# A nanobody against a leucine-bearing loop of methionyl-tRNA formyltransferase

A leucine, two residues past a pair of prolines, stands out on one loop of this target, a methionyl-tRNA formyltransferase from Comamonas (possibly a single domain of it). The binder is a 119-residue nanobody. Every structure and binding effect here is a computer prediction, with nothing measured.

Target: MSNPKTVQIIPANDWFFIHDAADSKRPVVHSIAAWALKEDGATVGLIGGVQTGPGTVSPVSRLVGVPPVLGTYKHLRDLSQAEREALESKS

Starting nanobody: QVQLVESGGGLVQAGGSLRLSCAASGSIFSSSDMGWYRQAPGKQRELVAAISSVDIPFYADSVKGRFTISRDNAKNTVYLQMNSLKPGDTAVYYCNLARHIGGRQYNYWGQGTQVTVSS

Modelled complex:
Amino acid sequence: MSNPKTVQIIPANDWFFIHDAADSKRPVVHSIAAWALKEDGATVGLIGGVQTGPGTVSPVSRLVGVPPVLGTYKHLRDLSQAEREALESKS
Amino acid sequence: QVQLVESGGGLVQAGGSLRLSCAASGSIFSSSDMGWYRQAPGKQRELVAAISSVDIPFYADSVKGRFTISRDNAKNTVYLQMNSLKPGDTAVYYCNLARHIGGRQYNYWGQGTQVTVSS
């Protein structure tokens, strides 16, 4: 099975996925909008993203899985100061 | 328990090519994110390329256009095709398997394969 199906989506509040920027140790913080439960038991954070549909240049907002890189899920209460600052600079 | 075995490393002249392979044991390969990371002596391990369970690739800027990640779920294997190699690509390359369960990321690592690029 190359693409397990989503069987449930649960809203998320105050959860984030954090990874290092590609060129530094500076954190990149993604807000988790929801959790996707997959049919094989995986539970993946969903973030807001902009995707271009096939054959179009117009972006479409939708939920996507977190980047497939090393990272950590954290609750708001567990963010470091640097992670909070990264989150606030996006708002 | 998953085990990851890398192969395909070696010595190559600048401008040359190598193809790394990483074979995974166990049943969770097709549902996992796979990646290649590298570490040169005295440096931190850094991302080279990653590919999601739905075949969406991500690349470090330093390798875009030169390296290609792919996966073959039938063989439980992830590949890294490395073209136009530079001496700065010299490192131990590690295979990574990542699984997301219950709001946590679980990571598994191979033992590494040496890539040496001579000028």
């Amino acid at each position: 099975m190359s693409n397990p199906k989503t069987v449930q989506i649960i809203p998320a509040n105050d959860w984030f996925f954090i990874h290092d920027a590609a060129d530094s140790k500076r954190p990149v913080v993604h807000s988790i909008a929801a959790w996707a439960l997959k049919e094989d038991g995986a539970t993946v954070g969903l973030i807001g993203g902009v995707q271009t549909g096939p054959g179009t240049v117009s972006p479409v907002s939708r939920l996507v899985g977190v980047p497939p890189v090393l990272g950590t899920y954290k609750h708001l209460r567990d963010l470091s100061q640097a992670e909070r600052e990264a989150l606030e600079s996006k708002s | 328990q998953v085990q990851l075995v890398e192969s395909g490393g070696g010595l190559v002249q600048a401008g040359g090519s190598l193809r790394l392979s990483c074979a995974a044991s166990g049943s969770i390969f097709s549902s996992s994110d796979m990646g290649w990371y590298r570490q040169a002596p005295g440096k931190q391990r850094e991302l080279v390329a990653a590919i999601s369970s739905v075949d969406i690739p991500f690349y470090a800027d330093s390798v875009k256009g030169r390296f290609t990640i792919s996966r073959d779920n039938a063989k439980n294997t992830v590949y890294l095709q490395m073209n136009s190699l530079k001496p700065g690509d010299t490192a131990v390359y590690y295979c990574n398997l990542a699984r997301h369960i219950g709001g946590r990321q679980y990571n598994y690592w191979g033992q590494g394969t040496q890539v040496t690029v001579s000028s």

Numbering runs sequentially along each chain, not by an antibody scheme. At the start, the nanobody's Y37, Q105, N107 and W109 surround that leucine, the target's L70, while D33, A50, S52 and F58 rest against the target's P68. The nanobody's S31 and R99 bond to the target's D40, and its H100 pairs backbones with the target's T43.

Each step makes substitutions in the nanobody and is compared with the reference, the best design so far.

## Around the L70 and P68 loop

Step 1. What does N to H at position 107, in CDR3, do?

Result: It ranks worse. N107 lies against the target's L70, while the histidine variant has no reliable pose. The ring may be too bulky here.

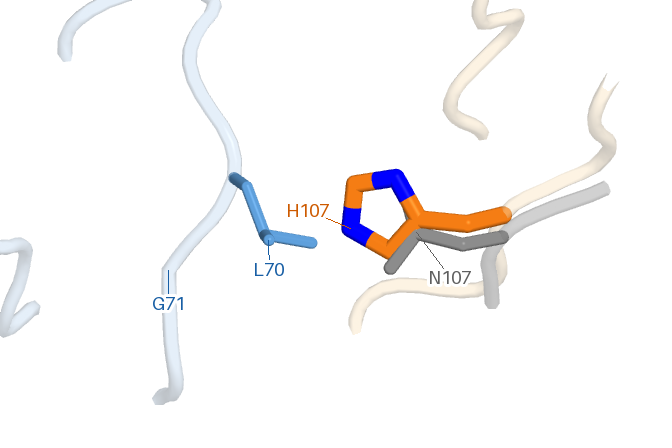
N to H at position 107 beside the target's L70 and G71, with the old side chain gray, the new one orange and the target blue. Here and below, any dashes link polar atoms that lie close in one sampled model; only those that persist from model to model count as bonds in the text.

Step 2. What about S to Y at position 52, I to R at 56 and F to L at 58 in CDR2, with G to A at 103 in CDR3?

Result: The variant ranks far worse and cannot be placed with confidence. S52 and F58 both lean on the target's P68, and the other two make only light contact. Tyrosine could crowd the proline, but no single substitution can be blamed.

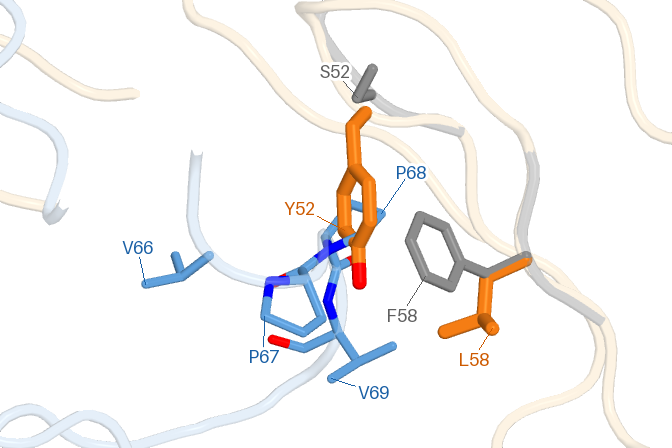
F to L at 58 and S to Y at 52, laid onto the reference pose by the target's V66 to V69.

Step 3. How does I to T at position 51, in CDR2, compare?

Result: The ranking is about the same, and the reference stays. Both side chains only graze the target's P68, which probably explains why a smaller, more polar one matters little.

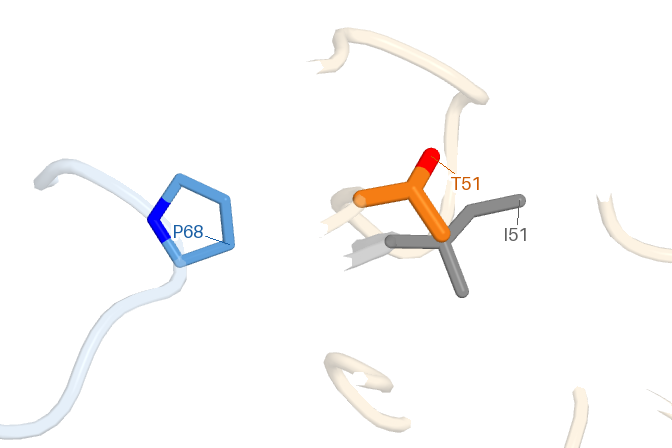
I to T at position 51 near the target's P68.

Step 4. What follows from S to A at position 52, I to D at 56, F to Q at 58 and, in CDR3, R to P at 104?

Result: This set ranks far worse, with no dependable pose. It puts polar groups near the target's nonpolar P68 and constrains the backbone where R104 brushes the target's Y73. Either could contribute.

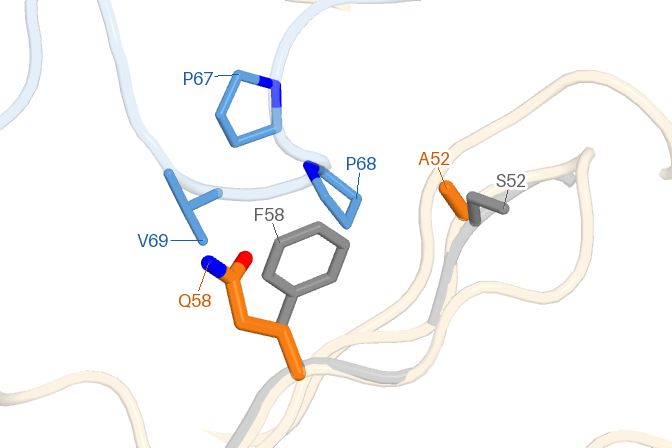
F to Q at 58 and S to A at 52, laid onto the reference pose by the target's P67, P68 and V69.

## CDR3 and its neighbors

Step 5. What happens with N to D at position 96, at the base of CDR3?

Result: The design ranks worse. N96 just reaches the target's L70, and the aspartate variant's pose is uncertain. The two residues are nearly the same shape, so a negative charge beside the leucine is the likely cost.

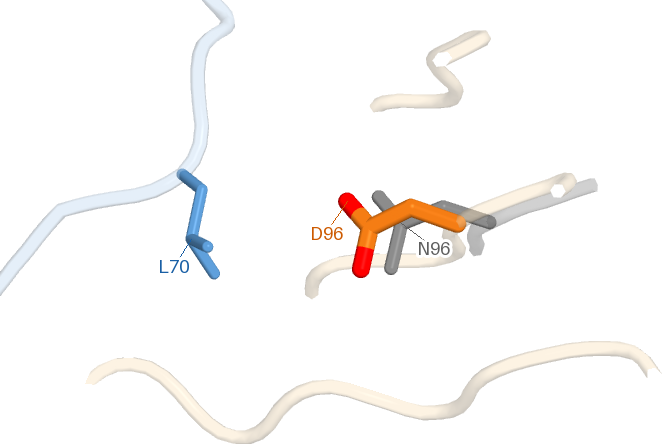
N to D at position 96 near the target's L70.

Step 6. And I to A at position 101, further along CDR3?

Result: It ranks better and becomes the reference. Alanine skims the target's G41 and T43 just as isoleucine does, but the nanobody's R99 now packs against the target's A42. Less bulk may let the loop settle closer.

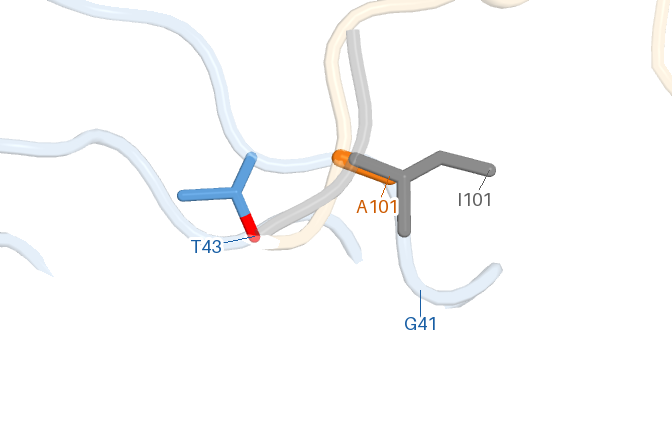
I to A at position 101 by the target's G41 and T43.

Step 7. What comes of F to W at position 58, with A to I at 101, G to F at 102 and G to Q at 103?

Result: The combination ranks far worse, and no trustworthy pose emerges. In the reference, F58 rests on the target's V69, and the three small CDR3 residues pass lightly over the target's strands. All four grow, so crowding is plausible, as is lost glycine flexibility.

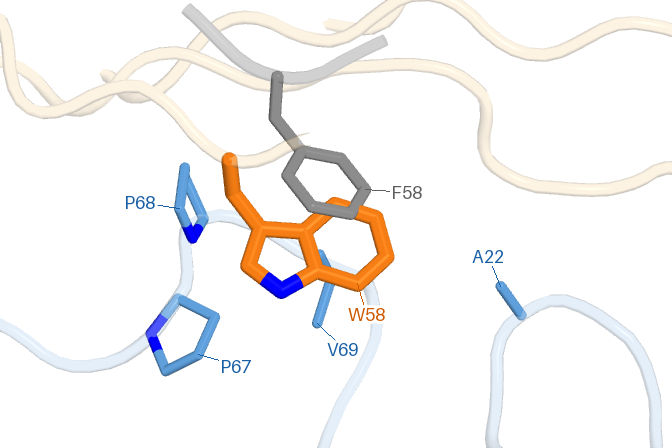
F to W at position 58 with the target's A22, P67, P68 and V69.

Step 8. How does S to R at position 31, in CDR1, fare?

Result: It ranks worse. Arginine keeps serine's contact with the target's P4 and trades a hydrogen bond to D40 for a salt bridge and packing. Elsewhere, the nanobody's Q44 and Q105 gain packing, but its R99 loses the target's A42. A second arginine at D40 may compete with the first.

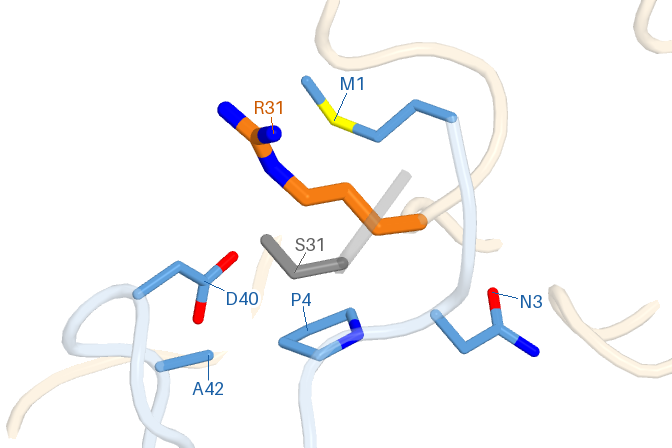
S to R at position 31 among the target's M1, N3, P4, D40 and A42.

Step 9. What is the effect of N to H at position 96?

Result: The variant ranks better and is carried forward. Histidine packs against the target's L70, which asparagine hardly reaches. The nanobody's Q105 and N107 also gain packing there, while F58 comes off the target's V69. A mostly neutral ring seems to complete the leucine's enclosure.

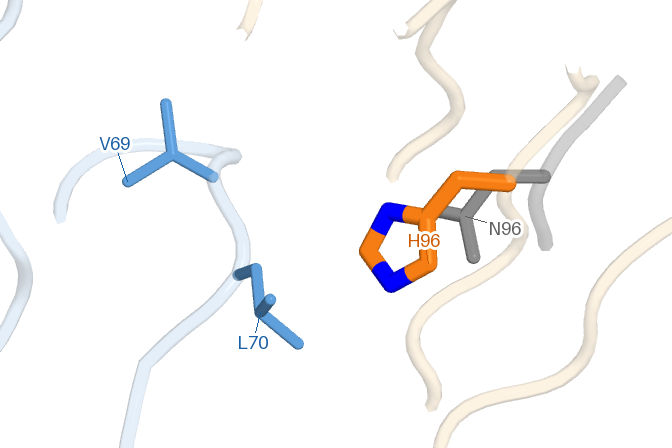
N to H at position 96 beside the target's V69 and L70.

## Across the D40 and P68 patches

Step 10. What about A to P at position 50, I to P at 51, I to R at 56 and R to T at 99?

Result: Together they rank far worse, leaving the pose unresolved. Threonine is short and uncharged, so it cannot reproduce R99's salt bridge to the target's D40. Consecutive prolines might also distort the strand facing the target's P68.

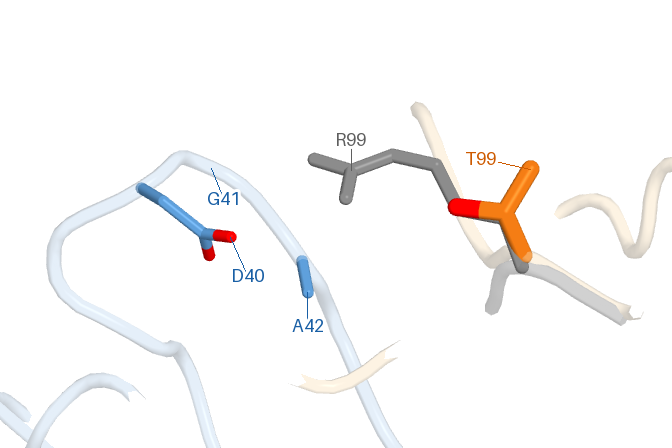
R to T at position 99, laid onto the reference pose by the target's D40, G41 and A42.

Step 11. How do S to D at position 31, D to Q at 33, S to T at 52 and H to R at 96 combine?

Result: They rank far worse, without a reliable pose. Aspartate replaces a hydrogen-bond partner of the target's D40 with a like charge, two residues against its P68 grow, and a positive charge arrives beside its L70. Their effects cannot be separated.

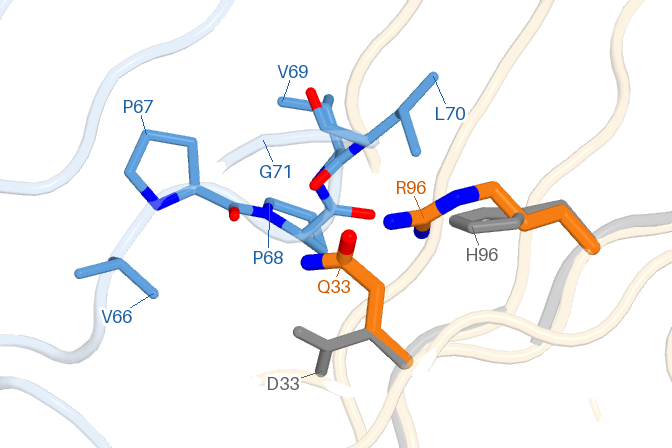
D to Q at 33 and H to R at 96, laid onto the reference pose along the target's V66 to G71.

Step 12. What happens with S to A at position 30, S to G at 31 and M to L at 34 in CDR1, plus F to L at 58?

Result: This set ranks better, and all four enter the reference. Positions 30 and 34 remain marginal contacts. Glycine gives up serine's packing on the target's P4 and its bond to D40, while L58 only brushes the loop where F58 lies against P67 and P68. The nanobody's Q105 also loses its packing on L70. These contacts do not explain the gain.

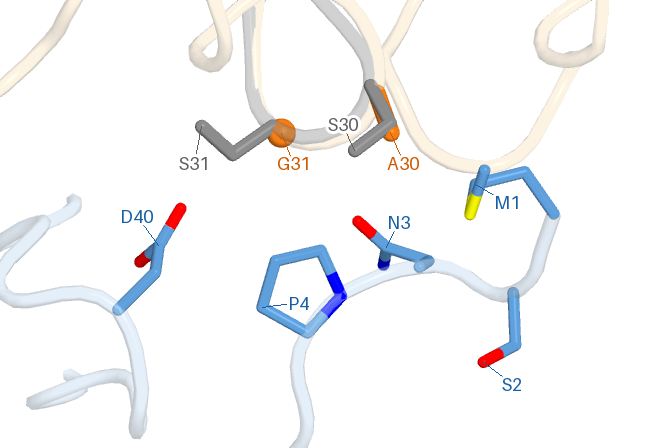
S to G at 31 and S to A at 30 near the target's M1 to P4 and D40.

## Side chains facing L70, P68 and D40

Step 13. What does N to L at position 107 do?

Result: It ranks far worse. Asparagine's contact with the target's L70 gives way to an uncertain pose, although leucine against leucine sounds natural. With histidine also ranking lower, the position appears to need the compact, polar amide.

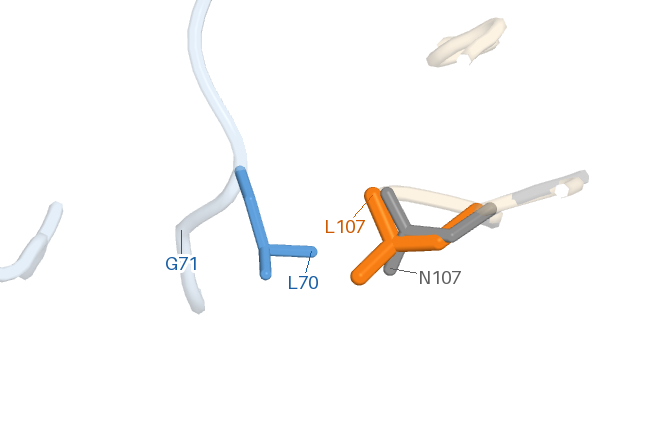
N to L at position 107, laid onto the reference pose by the target's L70 and G71.

Step 14. How does S to A at position 52 fare alone?

Result: The two rank about level, so serine stays. Alanine sits against the target's P68 as serine does, suggesting that the hydroxyl is dispensable.

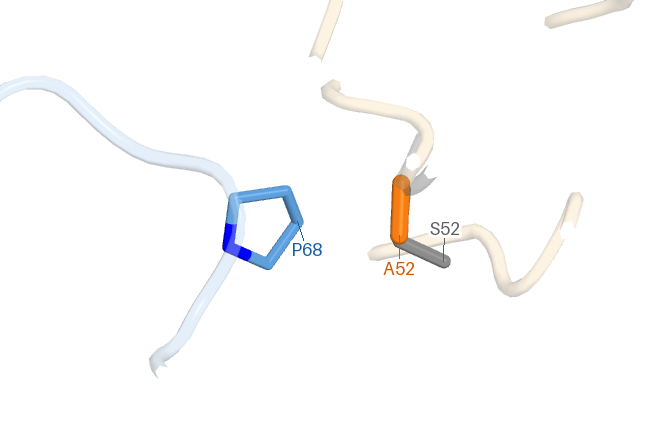
S to A at position 52 against the target's P68.

Step 15. And S to T at position 52?

Result: Threonine ranks worse. It still meets the target's P68, so no lost contact accounts for this. Since alanine is tolerated, the extra branch may be too much for the space.

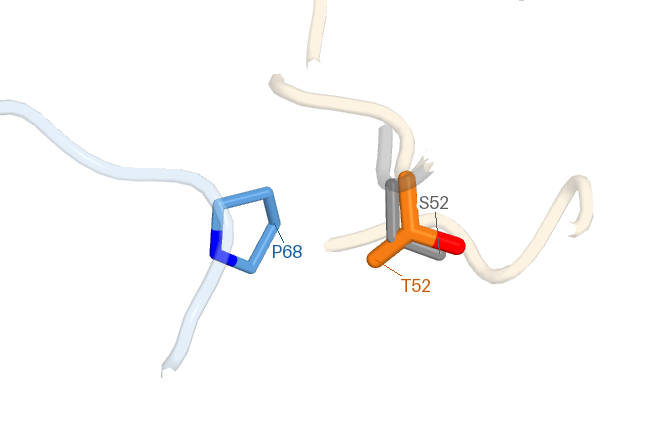
S to T at position 52 against the target's P68.

Step 16. What changes with R to K at position 99?

Result: The design ranks worse. Lysine keeps the salt bridge to the target's D40 but loses the hydrogen bond to its backbone and the packing on A42. Arginine's broad, flat guanidinium group apparently supplies more than charge.

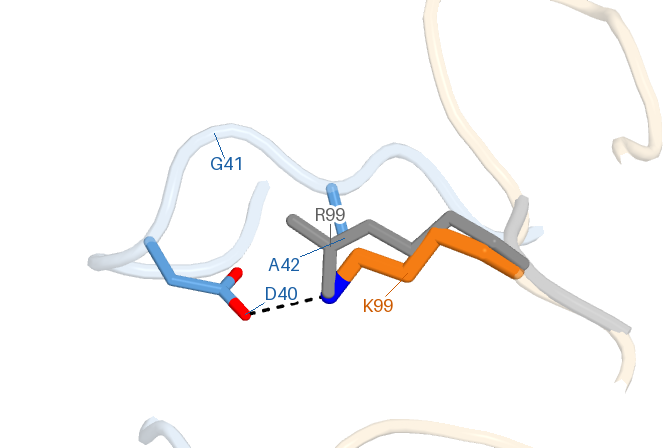
R to K at position 99 by the target's D40, G41 and A42.

Step 17. What follows from A to S at position 30, G to S at 31, H to N at 96 and R to Y at 99?

Result: The variant ranks far worse and has no credible pose. Three positions revert to their starting residues, removing the histidine ring beside the target's L70, and tyrosine cannot form R99's salt bridge to D40. Both losses are plausible causes.

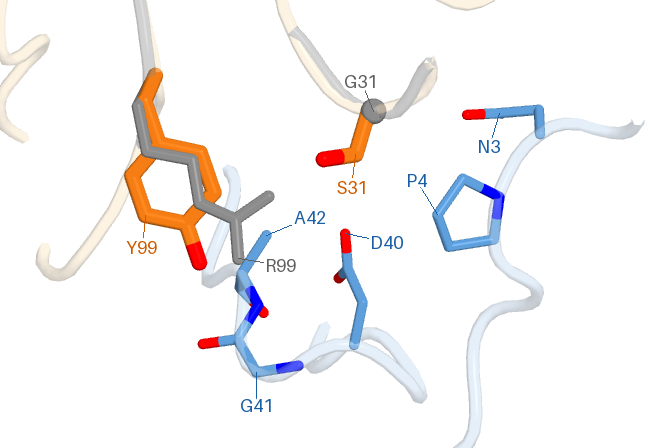
R to Y at 99 and G to S at 31, laid onto the reference pose by the target's N3, P4 and D40 to A42.

## What this target wants

The best design is the one from step 12, which ranks far better than the start and has a confidently predicted interface. It carries A30, G31, L34, L58, H96 and A101.

Final nanobody: QVQLVESGGGLVQAGGSLRLSCAASGSIFAGSDLGWYRQAPGKQRELVAAISSVDIPLYADSVKGRFTISRDNAKNTVYLQMNSLKPGDTAVYYCHLARHAGGRQYNYWGQGTQVTVSS

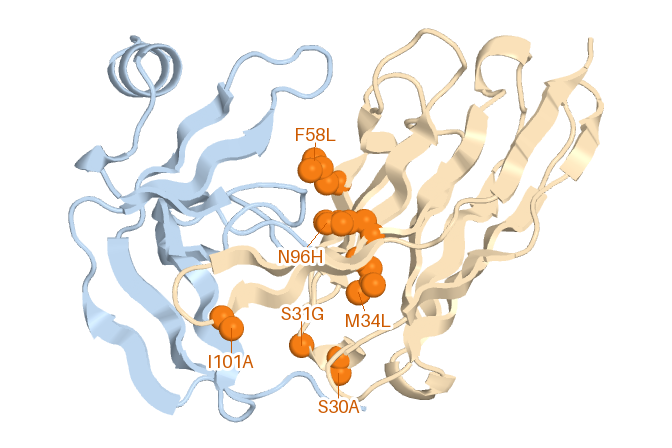
The final complex, with the target pale blue, the nanobody pale orange and the side chains that differ from the start as orange spheres.

The predictions favor enclosing the target's L70 with the nanobody's Y37, H96, N107 and W109. Position 96 does best with histidine, and 107 with asparagine. Against the target's P68, where D33, A50 and S52 sit, position 52 suits a small, unbranched residue. At the target's D40, they favor arginine at 99, with a small neighbor at 101.

The nanobody's H100 holds the target's T43, V44 and Y73, its Q105 bonds to the backbone of V69 and G71, and its L47 rests on V69. Like Y37 and W109, these are never varied, so their importance is inferred from contacts alone.

The predictions argue against aspartate at 96, histidine or leucine at 107, threonine at 52, lysine at 99 and a second arginine at 31. Here an added contact does not guarantee a better rank, and the size and shape of a side chain seem to matter as much as its charge.